Engineer: A proline, just after a cysteine, begins a helix on our target, a TusA family sulfurtransferase from a Deltaproteobacteria bacterium.

The target sequence is: MNPPDETLDLTGVPCPQNAARTLMLLARMDSGEVLELIIDDGEPISLVPESIEDEGHEILSQEQLPDGRWRLRVQVD

The starting minibinder is: LEELKKAIRKLIEEEEFDDETIEEQMDVLKMALEVVDDPEMVEFLMEAIEEAAELLKEGKEKHFKKAIKVIKRRLKKLLDSLN

In silico complex, binder last:
Amino acid sequence: MNPPDETLDLTGVPCPQNAARTLMLLARMDSGEVLELIIDDGEPISLVPESIEDEGHEILSQEQLPDGRWRLRVQVD
Amino acid sequence: LEELKKAIRKLIEEEEFDDETIEEQMDVLKMALEVVDDPEMVEFLMEAIEEAAELLKEGKEKHFKKAIKVIKRRLKKLLDSLN
């Protein structure tokens, strides 16, 4: 598994601020790069992936961590 | 305030960024920050707008379009939530 090009930990960040921060970082990354993202369970995992895909990026994986948070790997379009 | 919201919605609904009006569209986006009450969101949008302007100056059109799409989508969601 390749290491990500960037990491972003949004633990405790509510919607829509968490999606906004994710999309800003993705916009500054080059096409093909990978972001590893941490978000909370609940509303964040329901809404943030949709925002990422709406902007054209690809979600490579979604993994729930033992503490309930989610780790996403997103490939920049 | 209401006139500014109208201008922002009109800009967002066009979806494409026209080279002839690019500077005017950037100015409208910068003025949109005056209607945002969330300090964290204001800071985020300011950074996004500055990044878009830099990408345009560097000729990175794909990154510019992605940044503009993010800005427009976020502004639309904010405007819809202000009802």

How do the two fit together?

Analyst: At the outset they have no reliable arrangement. All structures here are predicted, and each effect comes from a computed assessment of the interface, not a measurement.

Engineer: What do Glu51His in the binder's third helix and Val70Ile in its fourth do together?

Analyst: Computed binding stays about level. Neither version settles on the target, so there are no contacts to compare, and the starting design remains the baseline.

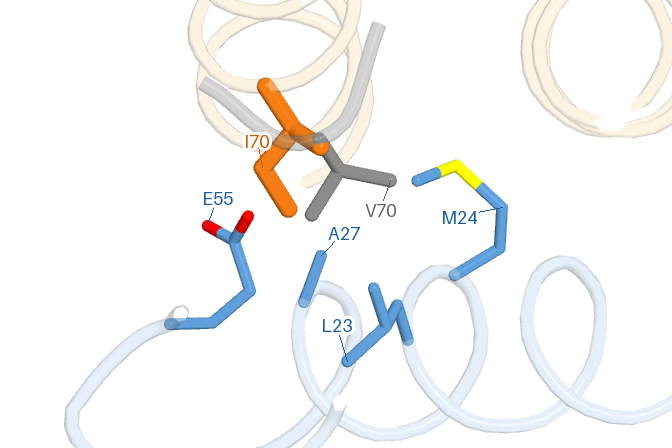
Val70Ile is shown with target Leu23, Met24, Ala27 and Glu55, with the old side chain gray, the new one orange and target residues blue. The close-ups each come from a single predicted structure, whose polar contacts are dashed; a bond that most other predictions lack is treated as absent in the text.

Engineer: And Glu43Leu, in the third helix?

Analyst: The modelled interaction gets stronger. The binder now takes a definite position, with Leu43 against target Pro16. A proline ring is largely nonpolar, so it plausibly suits leucine better than charged glutamate. This mutant becomes the baseline.

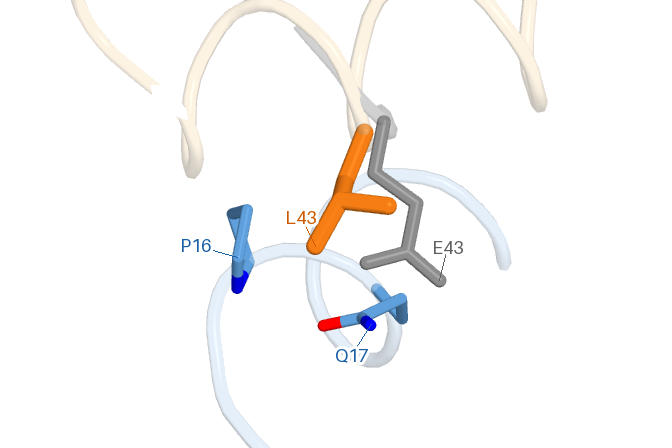
Glu43Leu is shown with target Pro16 and Gln17, the old binder laid onto the new pose.

Engineer: What about Glu40Tyr, one turn earlier?

Analyst: Computed binding goes up. Glu40 already rests against target Pro16, while tyrosine keeps that contact and reaches target Leu47 too, probably because its ring offers more nonpolar surface. Binder Arg74 also gains a hydrogen bond to the backbone of target Ser51. The swap is kept.

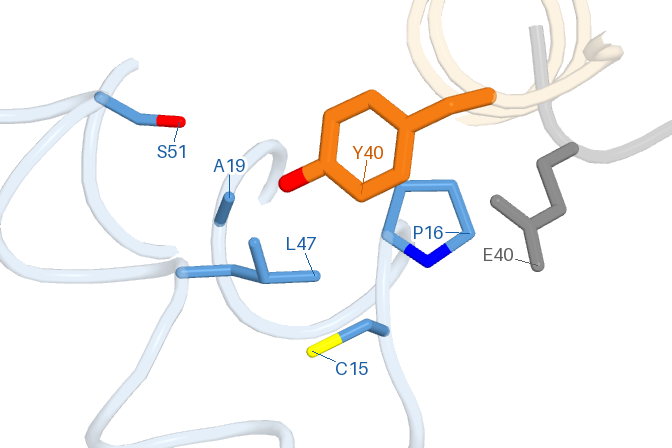
Glu40Tyr appears with target Cys15, Pro16, Ala19, Leu47 and Ser51.

Engineer: How does the fourth helix take Lys66Tyr with Ile71Phe?

Analyst: The calculation strongly disfavors the pair. In the baseline, Lys66 lies against target Ala27 and Ile71 grazes target Met24, but the mutant has no dependable placement. The aromatic rings may be too bulky, though this mutant cannot separate their effects. Both are dropped.

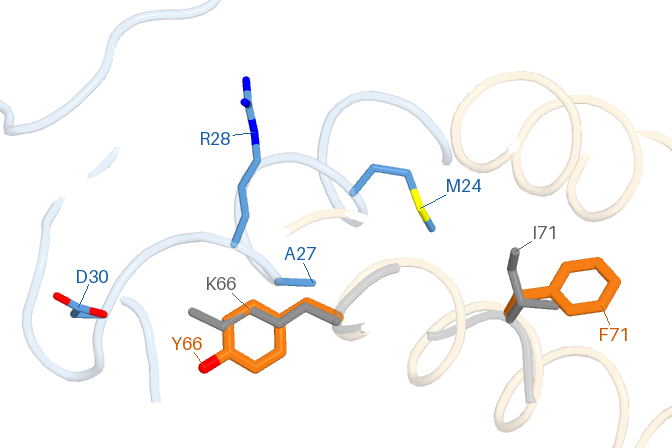
Lys66Tyr and Ile71Phe appear with target Met24, Ala27, Arg28 and Asp30.

Engineer: Suppose Tyr40Glu is combined with Val70Gln.

Analyst: The modelled interaction gets much weaker. Tyr40 touches target Pro16 and Leu47, and Val70 touches target Met24, whereas the mutant loses its defined position. The earlier baseline with Glu40 does hold a position and differs from this mutant only at residue 70, which implicates glutamine. A polar amide probably sits poorly against methionine. Neither swap stays.

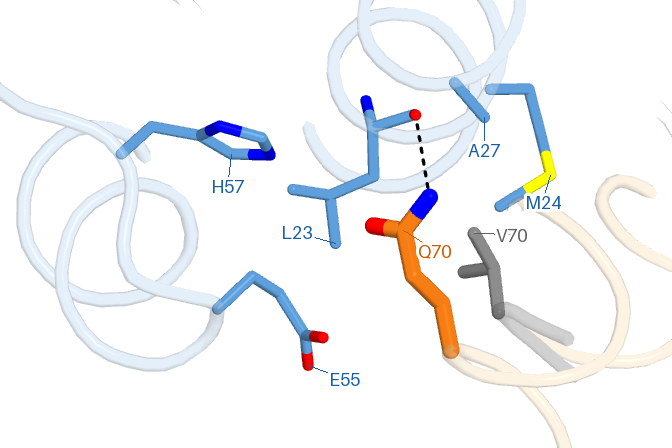
Val70Gln is drawn with target Leu23, Met24, Ala27, Glu55 and His57.

Engineer: What does Glu47Lys, a charge reversal in the third helix, do?

Analyst: Computed binding goes down sharply. Glu47 lies against target Gln17 and Ala20, and with lysine no trustworthy complex emerges. Target Arg21 is nearby, so repulsion between positive charges is a reasonable inference. The baseline keeps glutamate.

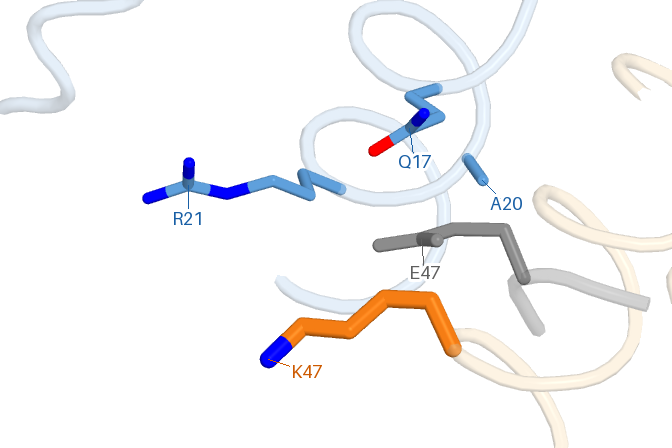
Glu47Lys is shown with target Gln17, Ala20 and Arg21.

Engineer: And Lys66Trp alone?

Analyst: It is heavily disfavored by the calculation and is discarded. The contact with target Ala27 goes, along with any settled arrangement. Both mutants with an aromatic residue at 66 behave this way, suggesting that the spot suits slender, flexible lysine better than a large ring.

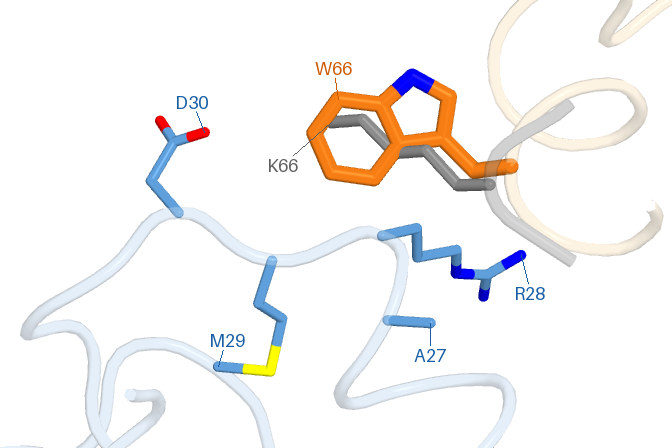
Lys66Trp appears with target Ala27, Arg28, Met29 and Asp30.

Engineer: What happens with His63Leu, earlier in that fourth helix?

Analyst: The modelled interaction gets weaker. Both side chains lie against target Arg28, so the contacts leave the difference unexplained. A polar residue may be a better neighbor for that charged group. His63 stays in the baseline.

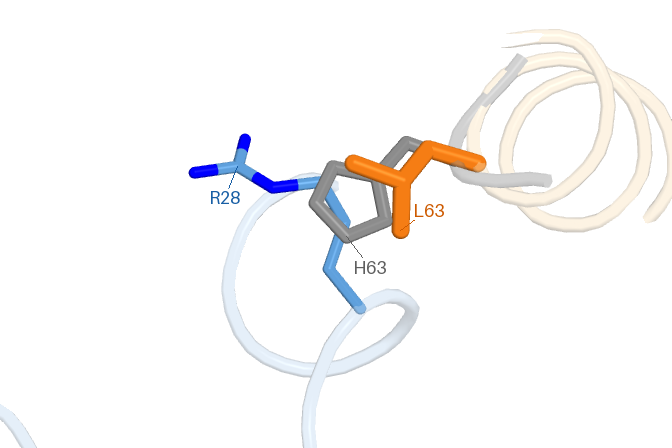
His63Leu is drawn beside target Arg28.

Engineer: How about Leu55Ile, in the third helix?

Analyst: The calculation favors it, and it is carried forward. Either isomer rests against target Arg28, but the surroundings change. Binder Glu58 gains a salt bridge with that arginine, while target Asp30 gains a salt bridge from binder Lys62 and a hydrogen bond from binder His63. Binder Arg74 loses its bond to target Ser51. Isoleucine branches closer to the backbone, which may shift how the helices sit.

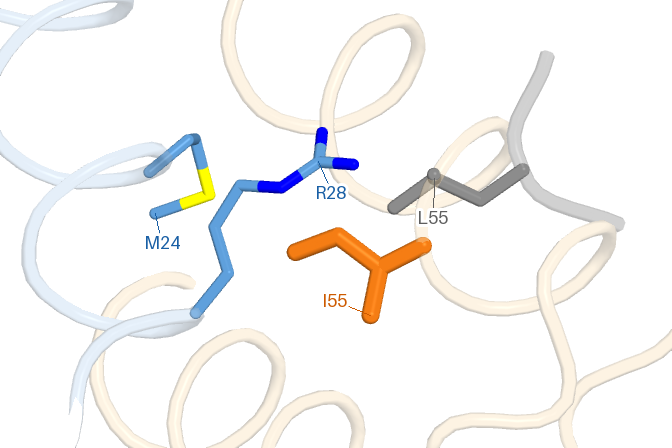
Leu55Ile is shown with target Met24 and Arg28.

Engineer: What comes of Leu11Ala in the first helix plus Glu51Gly in the third?

Analyst: Computed binding goes up, and both swaps join the baseline. Position 11 has no lasting target contact either way. Glu51 lies against target Arg21 and Met24, while glycine only brushes Met24. Binder Glu47 gains a salt bridge with target Arg21, perhaps because there is now room, although neither swap can be credited alone.

Elsewhere, binder His63 meets target Ala27 as binder Lys66 leaves it, and binder Arg74 regains its bond to target Ser51. Binder Tyr40 and Lys62 part from target Leu47 and Asp30, respectively.

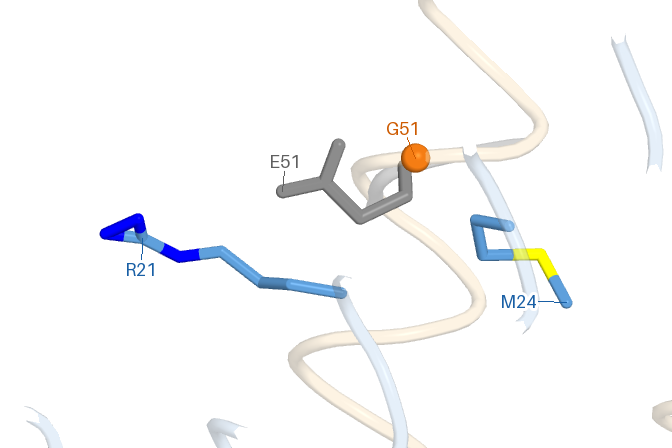
Glu51Gly appears with target Arg21 and Met24.

Engineer: And Met41His in the third helix, with Arg74Tyr in the fourth?

Analyst: The modelled interaction gets stronger, so both are kept. Neither residue at 41 holds a target contact. Arg74 has a salt bridge with target Glu55 and its hydrogen bond to Ser51, whereas tyrosine merely skims those two and target Leu23. Meanwhile, binder Lys66 returns to target Ala27 and hydrogen-bonds to the backbone of target Met29, and binder Lys60 is no longer near the like charge of target Arg28. Binder His63 loses target Ala27 and Asp30. The gain may come from this rearrangement, but each swap's share is unknown.

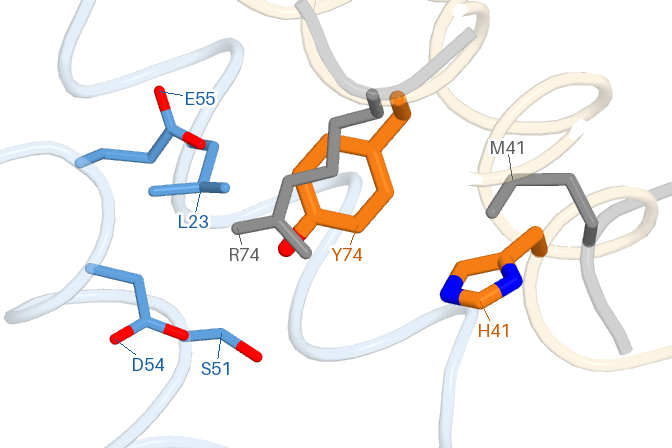
Arg74Tyr and Met41His are shown with target Leu23, Ser51, Asp54 and Glu55.

Engineer: What does Met46Glu do in the third helix?

Analyst: Computed binding drops steeply. Neither residue makes steady contact with the target, yet binder Phe44 loses target Ala19 and Leu23, and binder Ala48 loses target Met24. New contacts from binder Leu43, His63 and Lys66 to target Gln17, Asp30 and Ser31, respectively, do not compensate. Methionine may support the binder's own core, where a charge could disturb the helix facing the target. Met46 stays.

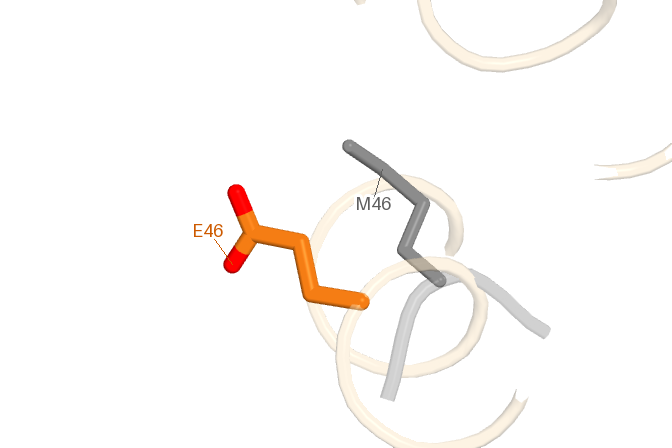
Met46Glu is shown with no target residue close enough to draw.

Engineer: How does Lys60Asn fare, in the loop between the third and fourth helices?

Analyst: The calculation is essentially indifferent. Neither side chain has a persistent target contact in this comparison, which fits that result. The baseline retains lysine.

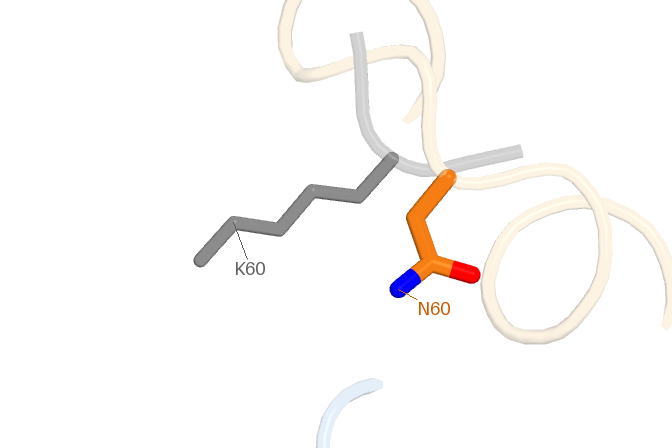
Lys60Asn appears without target residues, as none is near enough.

Engineer: What about Glu2Ser in the first helix, together with His63Gln?

Analyst: This mutant is favored by the calculation and becomes the baseline. Position 2 has no steady target contact before or after. His63 lies against target Arg28 and hydrogen-bonds to its backbone, while glutamine gives up that bond but touches both target Ala27 and Arg28. Binder Lys60 comes near Arg28 again. Glutamine may offer useful packing while remaining polar, unlike leucine, but its effect is not separated from that of Glu2Ser.

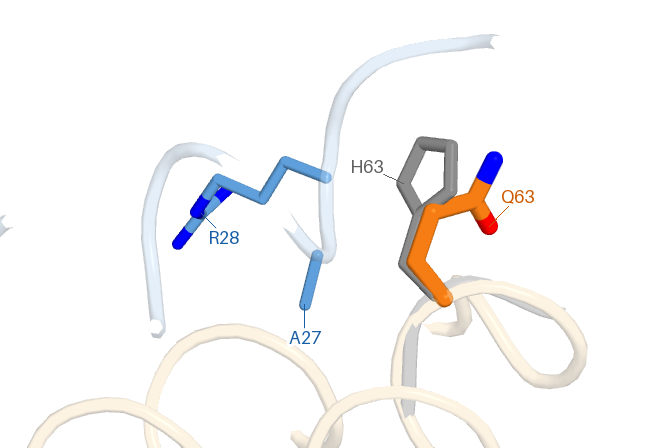
His63Gln is drawn with target Ala27 and Arg28.

Engineer: And Ala67Met, one turn further along the fourth helix?

Analyst: The modelled interaction gets weaker. Alanine sits against target Met24, and methionine keeps that contact while extending to target Arg28. The longer chain may crowd a place where alanine already fits, so an added contact need not help. The swap is dropped.

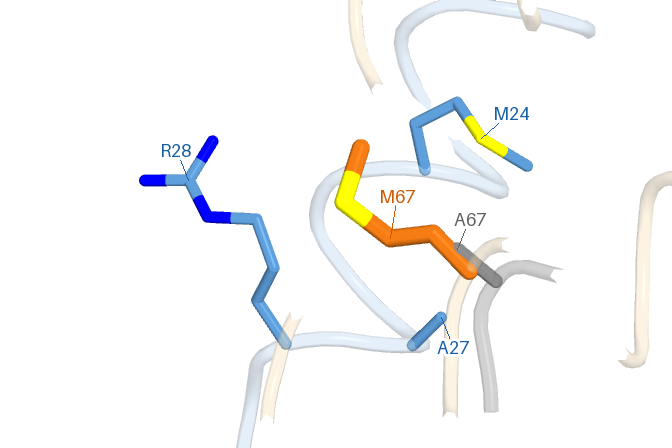
Ala67Met appears with target Met24, Ala27 and Arg28.

Engineer: What follows from Leu43Phe with Tyr74Arg?

Analyst: Computed binding goes down. Phenylalanine lies against target Pro16 just as leucine does. Where Tyr74 lightly touches target Leu23, Ser51 and Glu55, arginine only brushes Ser51 and does not recover its earlier salt bridge. Binder Tyr40 gains contact with target Cys15, and binder Lys77 forms a salt bridge with target Asp54. These contacts do not clearly explain the decline or assign it to one swap. Neither is kept.

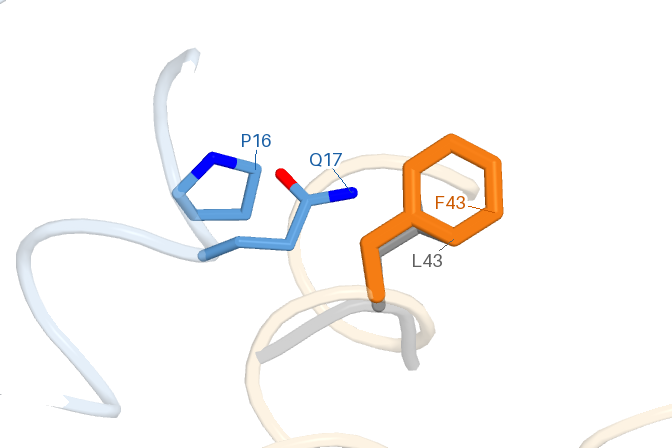
Leu43Phe is shown with target Pro16 and Gln17.

Engineer: Which design comes out best overall?

Analyst: The current baseline, carrying Glu2Ser, Leu11Ala, Glu40Tyr, Met41His, Glu43Leu, Glu51Gly, Leu55Ile, His63Gln and Arg74Tyr. Its interface is confidently predicted, and its computed binding is far stronger than the start's.

Its sequence is: LSELKKAIRKAIEEEEFDDETIEEQMDVLKMALEVVDDPYHVLFLMEAIEGAAEILKEGKEKQFKKAIKVIKRYLKKLLDSLN

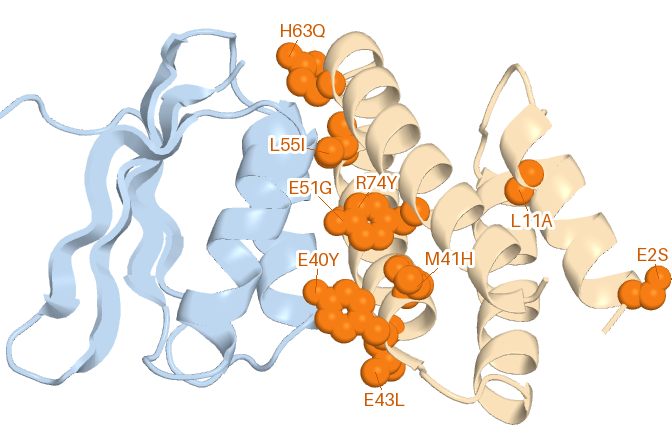
The whole final complex shows the target in pale blue and the binder in pale orange, with side chains that differ from the start as orange spheres.

Engineer: So what does this target want from a binder?

Analyst: The predictions favor nonpolar cover for the target helix running from Pro16 to Arg28, supplied by the binder's third and fourth helices. Binder Tyr40 and Leu43 lie on target Pro16, and each is individually preferred to glutamate. Binder Phe44 spans target Pro16, Ala19, Ala20 and Leu23, while the small side chains of binder Ala48, Ala67 and Val70 surround target Met24.

Around that patch, they favor complementary charges: binder Glu47 with target Arg21, binder Glu58 with target Arg28, and binder Arg73 with target Glu55. Near target Ala27 and Arg28, the favored binder has isoleucine at 55, a polar residue at 63 and lysine at 66. The roles of binder positions 44, 48, 58 and 73 rest on modelled contacts alone, since no swap tests them.

The predictions argue against a positive charge at binder position 47, aromatic rings at 66, leucine at 63, a long side chain at 67 and a polar amide at 70. They also disfavor glutamate at 46, where a residue with no steady target contact still appears to support those that have one.